# Fitting a nanobody to an HxlR family regulator

How can a binder cover a greasy patch while satisfying the polar groups around it? That is the problem posed by this site on an HxlR family transcriptional regulator from Mucilaginibacter, where a mostly helical surface sets nonpolar side chains beside charges and hydrogen-bonding groups.

Target sequence: MGMINVNGKVQEATCLQERAAMLDTFEALAGKWKLPILRYLSNRPDEQNTFKKIQRELGAISAKVLTQELKDLETNKLITRTVLPTKPVMVAYRVTQHGLTVIPLTDQIVQWGLNHRTELR

Starting nanobody, 124 residues: QVQLVESGGSLVQPGGSLRLSCAASGRTSSILEVGWFRQAPGKEREFVAAIYWAVPITNYADSAKGRFTLSRDNTKNTVYLQMNSLKPDDTAVYYCAARRRASGNIRGQEGLYWGQGTQVTVSS

The two are predicted to dock like this:
Amino acid sequence: MGMINVNGKVQEATCLQERAAMLDTFEALAGKWKLPILRYLSNRPDEQNTFKKIQRELGAISAKVLTQELKDLETNKLITRTVLPTKPVMVAYRVTQHGLTVIPLTDQIVQWGLNHRTELR
Amino acid sequence: QVQLVESGGSLVQPGGSLRLSCAASGRTSSILEVGWFRQAPGKEREFVAAIYWAVPITNYADSAKGRFTLSRDNTKNTVYLQMNSLKPDDTAVYYCAARRRASGNIRGQEGLYWGQGTQVTVSS
């Protein structure tokens, strides 16, 4: 049962509130690539993660899809886009503190996927 | 990169309490998760508890549940392990470890950055 803060009081969420929260989650995180991008960036905190680098290292993602996924992640405040003071100018992407709160969820999703793969042998 | 220093280990009597600290320095903003582990003489190092850095989600080994509490002080980049109702079986070197990468595994002890350890001895 999920917990919700109403006027400073923590209480159990209703079924409708839980469904709405799940739909909000999917709005922010759904799609094939958003969670893999967050894990990619979280795995490389000390690197300059440019668009081309991300696309190349993820592999099978098109530039069109990557552009939209990065835009959505930025809109939901899960990553930042920074213009670097370099010559030539570079743009780098980083996970925000809010984006890092998704990592526990991605850990569970990975474990479920590995177990599911085993079940489908 | 990241350095971890444990402190607070000492000799305590059965039933006593002890608070261990793990102070992180260096590039701490990239830490994803911190765990505590322990190794008794002649035994393998075992998981005790872990806490996520960005959100205080905790996980405890069965041997720690109800007796140990893990917390984080965001202003000091420090994780605390409060140990209550200590038993002789809790005697061990306690290590903290940090997971800095999504590919790391706290419970599997993979891809972690380790402290040097602090000795806890529970004996009358």

Residues are numbered sequentially along each chain, not by an antibody scheme. All structures and binding changes here are computed, and none is confirmed by measurement.

At the start, the binder's CDR1 loop meets target P45, D46, L100 and I103. CDR2 lies along the target helix from L100 to D107, and CDR3 reaches target R39, N43, D46 and D107. Each step makes replacements in the working design, the best binder so far, and is judged against it.

## The loops around target P104 and N43

How is binding affected by L to T at position 32 and I to P at position 57? It is predicted to become far less favourable. Binder L32 rests against target L100 and I103, and binder I57 against target P104. The variant has no reliable modelled placement, so the cause is uncertain: threonine offers less nonpolar surface, and proline may distort CDR2.

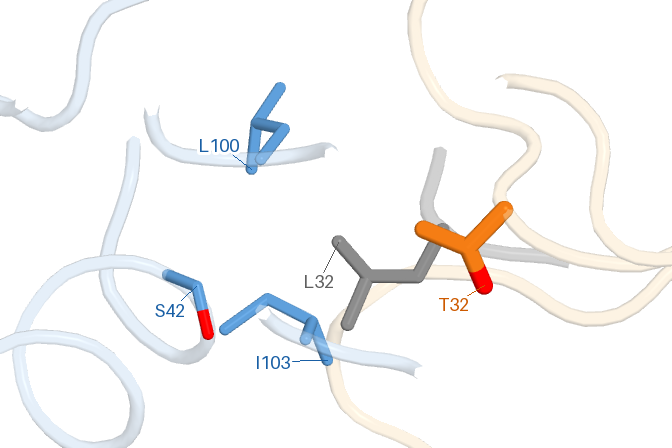
L to T at position 32 near target S42, L100 and I103, with the old side chain gray, the new one orange and target residues blue. The close-ups each come from a single predicted structure, whose polar contacts are dashed; some don't hold up in repeat predictions, and the text doesn't count them.

Do Y to F at position 52 and R to S at position 101 weaken the interaction? Yes, greatly, in the prediction, which settles on no clear binding arrangement. Binder Y52 lies against target P104 and hydrogen-bonds to target D107, while binder R101 bonds to the backbone of target N43. Phenylalanine lacks the hydroxyl and serine is short, so both bonds may be lost.

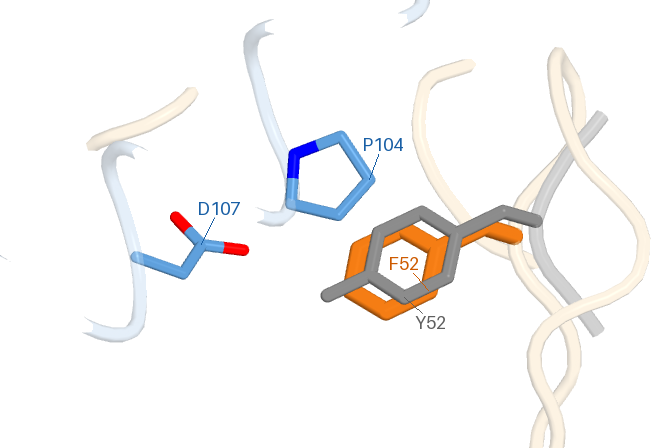
Y to F at position 52, beside target P104 and D107.

Is Y to R at position 52, with A to S at position 102, a gain, a loss or neutral? A large predicted loss. Binder A102 touches target R39 and bonds to it through the backbone. The variant's contacts cannot be trusted, but any attraction between the new arginine and target D107 seems insufficient to rescue the pair.

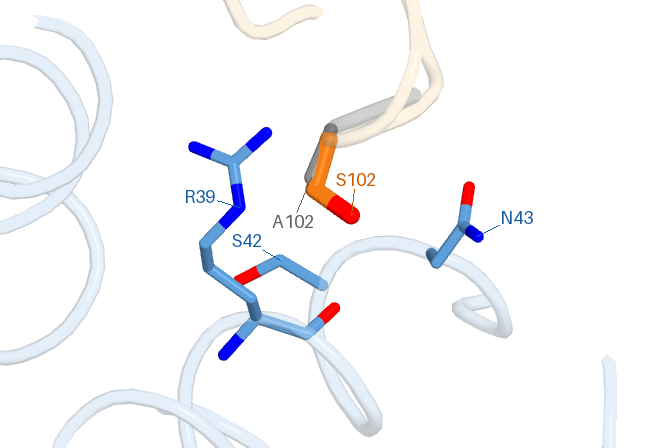
A to S at position 102, laid onto the earlier design's pose near target R39, S42 and N43.

Do S to G at position 30 and Y to D at position 52 impair binding? Yes, predicted binding is badly impaired, and no dependable complex emerges. Glycine removes the side chain that meets target P45. Aspartate gives up the ring on target P104 and could repel target D107.

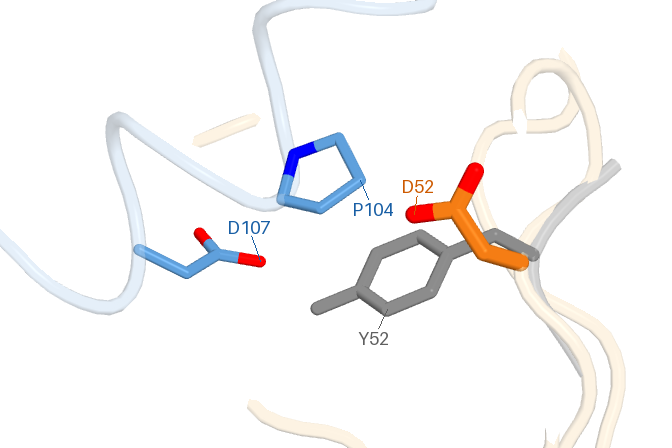
Y to D at position 52, laid onto the earlier design's pose beside target P104 and D107.

What happens to binding with Y to F at position 52 and V to I at position 55? Its computed favourability goes down, and the starting sequence remains the working design. Binder V55 only grazes target T101 and P104, and where isoleucine would sit is unclear. Losing the hydroxyl that bonds to target D107 is again a plausible cause.

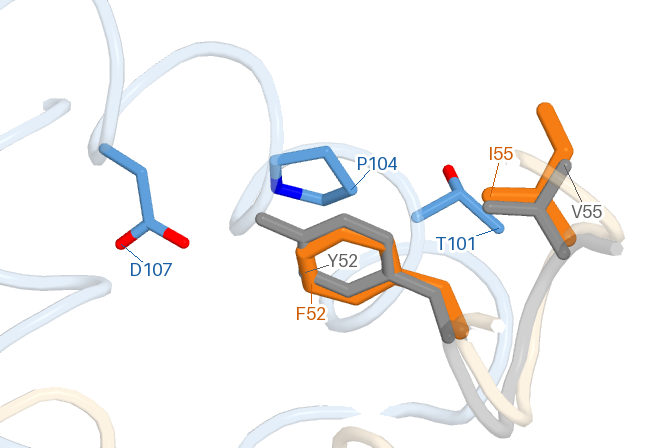
Y to F at position 52 and V to I at position 55, near target T101, P104 and D107.

## The helix face at target T101 and I103

Do L to I at position 32 and V to P at position 55 weaken the interaction? No, it is predicted to tighten, and both replacements are kept. Binder I32 retains target I103 but leaves L100, while binder P55 settles against target T101. Binder A54 and I57 lose their packing against target L100 and P104, respectively. Contacts alone hardly explain the gain; the more constrained residues may steady the loops.

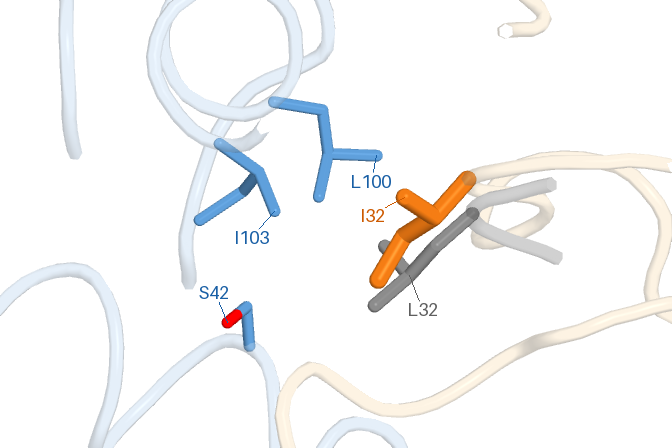
L to I at position 32, near target S42, L100 and I103.

## CDR1 and CDR3 around target S42

Is S to H at position 30, with R to Q at position 101, a gain, a loss or neutral? A predicted gain, and both join the working design. Where serine meets only target P45, histidine also lies against target S42 and L100 and hydrogen-bonds to the S42 backbone. Binder R101 by now merely rests on target N43, and glutamine restores a bond to that backbone. Either new bond could contribute.

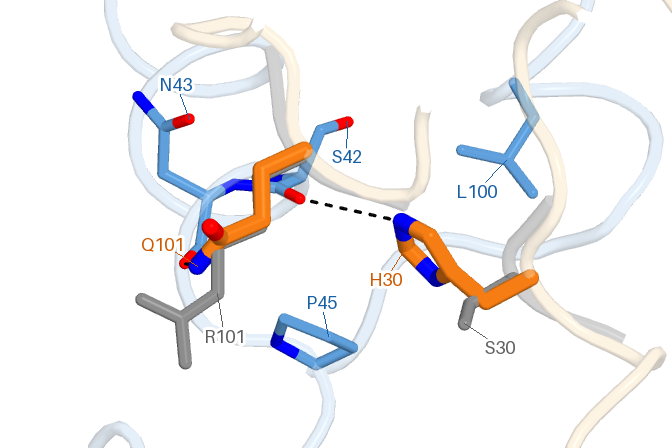
S to H at position 30 and R to Q at position 101, with target S42, N43, P45 and L100.

Do S to D at position 29 and A to P at position 102 impair binding? No, modelled binding improves, and both are carried forward. Position 29 keeps its backbone bond to target Q97. Proline, which has no backbone NH, gives up alanine's hydrogen bonds to target R39 and N43 but nestles among target R39, S42, N43 and I103. That broader fit may outweigh both the lost bonds and a new like-charge approach between binder R27 and target R94.

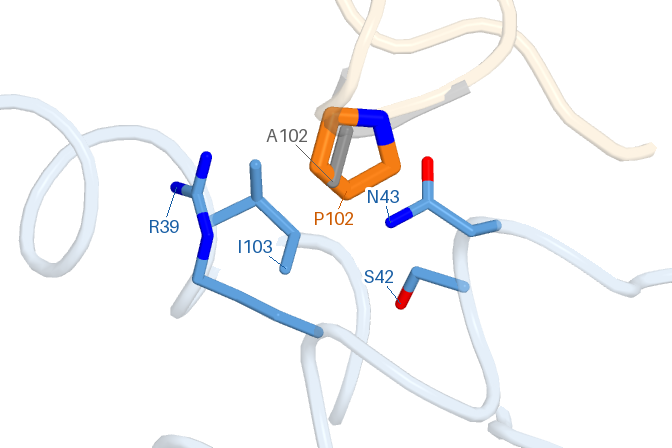
A to P at position 102, among target R39, S42, N43 and I103.

## Target Q97 to T101 and the neighbouring helix

How is binding affected by A to L at position 54 and S to K at position 103? It is predicted to stay about the same, so neither is kept. Leucine turns a glancing touch on target T101 into packing. Lysine keeps the backbone bond to target N43 but trades serine's side-chain bond for simple contact. The effects may be small or may cancel.

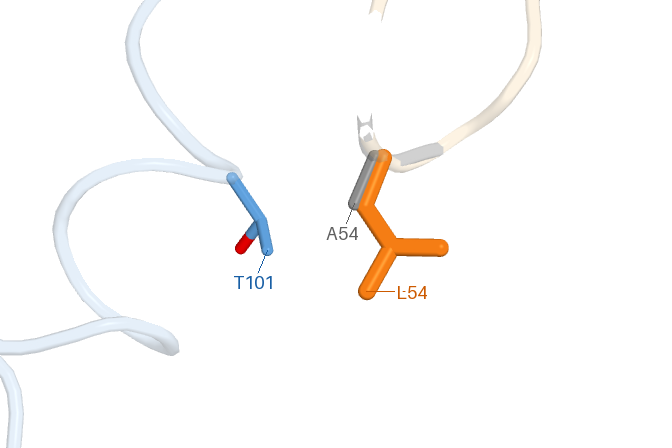
A to L at position 54, beside target T101.

Do D to S at position 29 and H to S at position 30 weaken the interaction? Yes, the computed weakening is large, and the working design stands. Position 29 bonds to target Q97 either way, but binder S30 only brushes target Q97 and L100. Histidine's lost packing and bond to target S42 are the likelier cause, and relief of the like-charge contact at target R94 does not compensate.

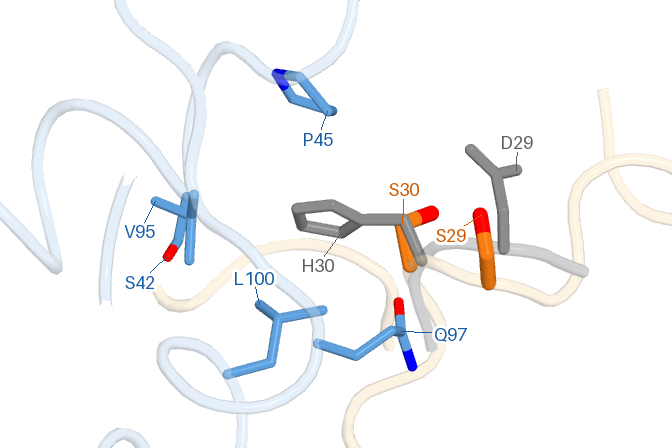
H to S at position 30 and D to S at position 29, near target S42, P45, Q97 and L100.

Is A to L at position 54, with P to V at position 55, a gain, a loss or neutral? Neutral in the prediction, and neither is adopted. Leucine now lies against target Q97, L100 and T101, and valine reaches target P104 as well as T101. The added contact brings no evident benefit, perhaps because proline's rigidity is lost.

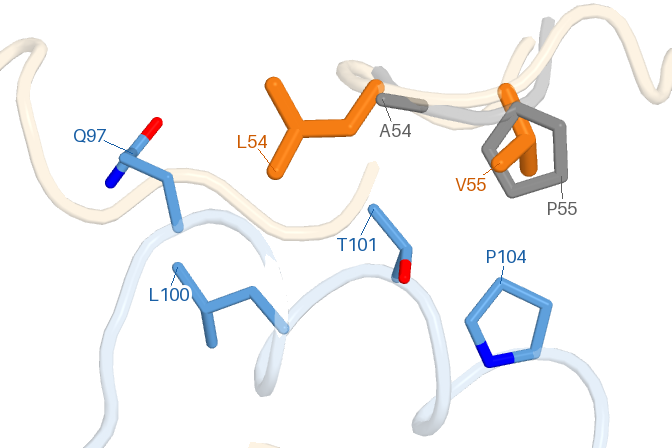
A to L at position 54 and P to V at position 55, with target Q97, L100, T101 and P104.

## CDR2 beside target P104 and D107

Do Y to V at position 52 and S to Q at position 103 impair binding? Yes, severely, by prediction. Valine scarcely reaches target P104 and cannot bond to target D107, while glutamine loses serine's bonds to target N43. Binder I32 picks up contact with target P104, apparently too little to offset those losses.

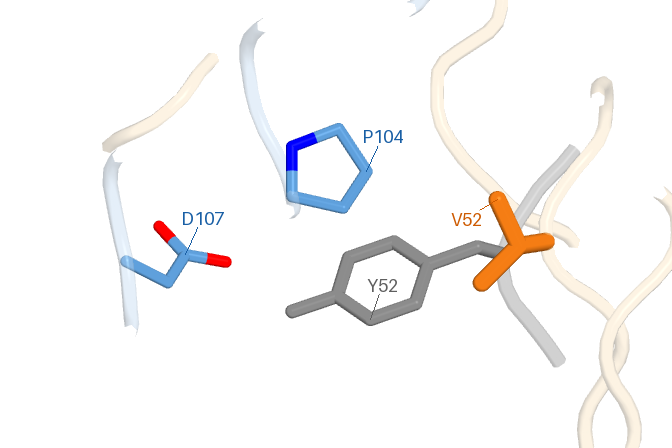
Y to V at position 52, near target P104 and D107.

How does binding respond to Y to E at position 52 and A to N at position 54? Its predicted favourability drops sharply, leaving the binder's placement uncertain. Glutamate may bring a negative charge toward target D107, and asparagine puts a polar group where alanine skims target L100, T101 and P104.

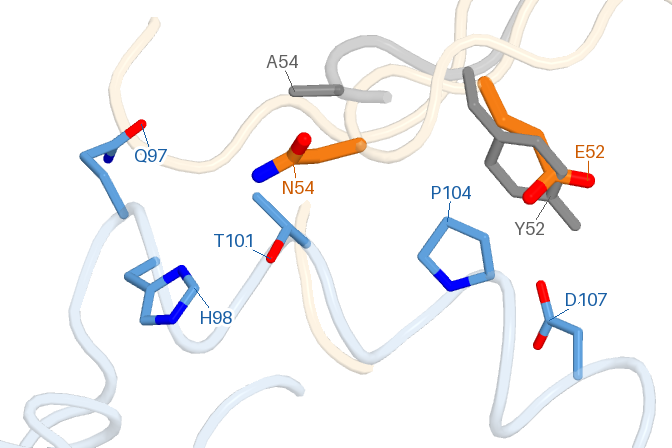
Y to E at position 52 and A to N at position 54, laid onto the earlier design's pose near target T101, P104 and D107.

Do Y to N at position 52 and A to G at position 54 weaken the interaction? Yes, it is expected to be far weaker, and no convincing arrangement is found. Asparagine can hydrogen-bond but is probably too short to cover target P104 and reach D107. Glycine may also loosen CDR2.

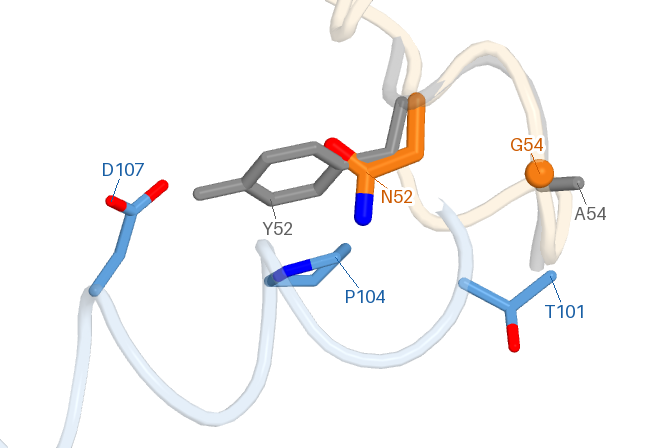
Y to N at position 52 and A to G at position 54, laid onto the earlier design's pose near target T101, P104 and D107.

Is Y to F at position 52, with P to S at position 55, a gain, a loss or neutral? A large computed loss. Phenylalanine still covers target P104 but makes no bond to target D107, and serine lets go of target T101. Binder I57 regains target P104 and binder E33 no longer crowds target D107, yet neither suffices. This suggests the hydroxyl matters, though losing proline may share the blame.

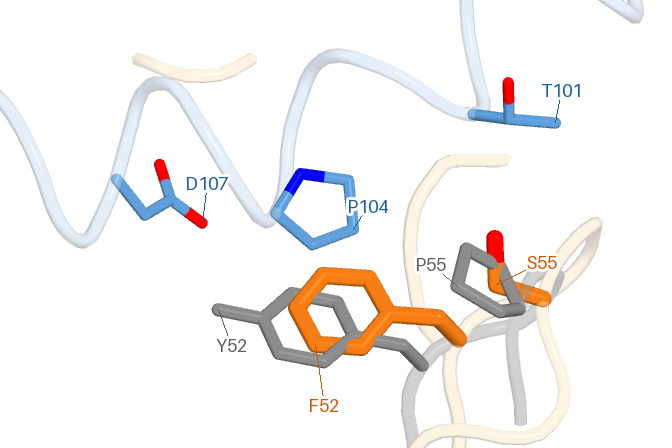
Y to F at position 52 and P to S at position 55, with target T101, P104 and D107.

## The whole interface

The best design carries S to D at position 29, S to H at 30, L to I at 32, V to P at 55, R to Q at 101 and A to P at 102. It is predicted to bind far better than the start, with a confidently modelled interface.

Final sequence: QVQLVESGGSLVQPGGSLRLSCAASGRTDHIIEVGWFRQAPGKEREFVAAIYWAPPITNYADSAKGRFTLSRDNTKNTVYLQMNSLKPDDTAVYYCAARRQPSGNIRGQEGLYWGQGTQVTVSS

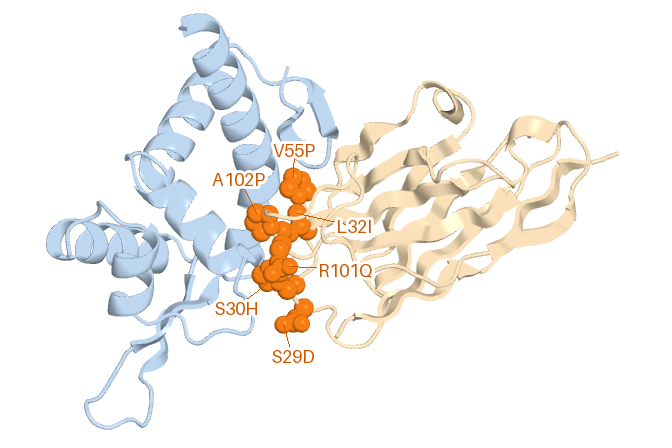
The final complex, with the target pale blue, the binder pale orange and side chains that differ from the start as orange spheres.

What does this target want from a binder? Because replacements come in pairs, individual roles are inferred. The predictions favor tyrosine at position 52, with a ring for target P104 and a hydroxyl for target D107. Around target S42 and N43, they favor side chains that can donate hydrogen bonds: binder H30, Q101 and S103. Compact nonpolar residues suit the helical surfaces, with binder I32 on target I103, binder P55 on target T101, and binder P102 among target R39, S42, N43 and I103. Binder R27 and R99 form salt bridges to target D46 and D107, respectively, although no step tests them.

The predictions argue against replacing binder Y52, since every variant that does so fares worse, even with phenylalanine. They also caution against shrinking position 30 or making position 32 polar, and they show no reward for extra bulk at position 54.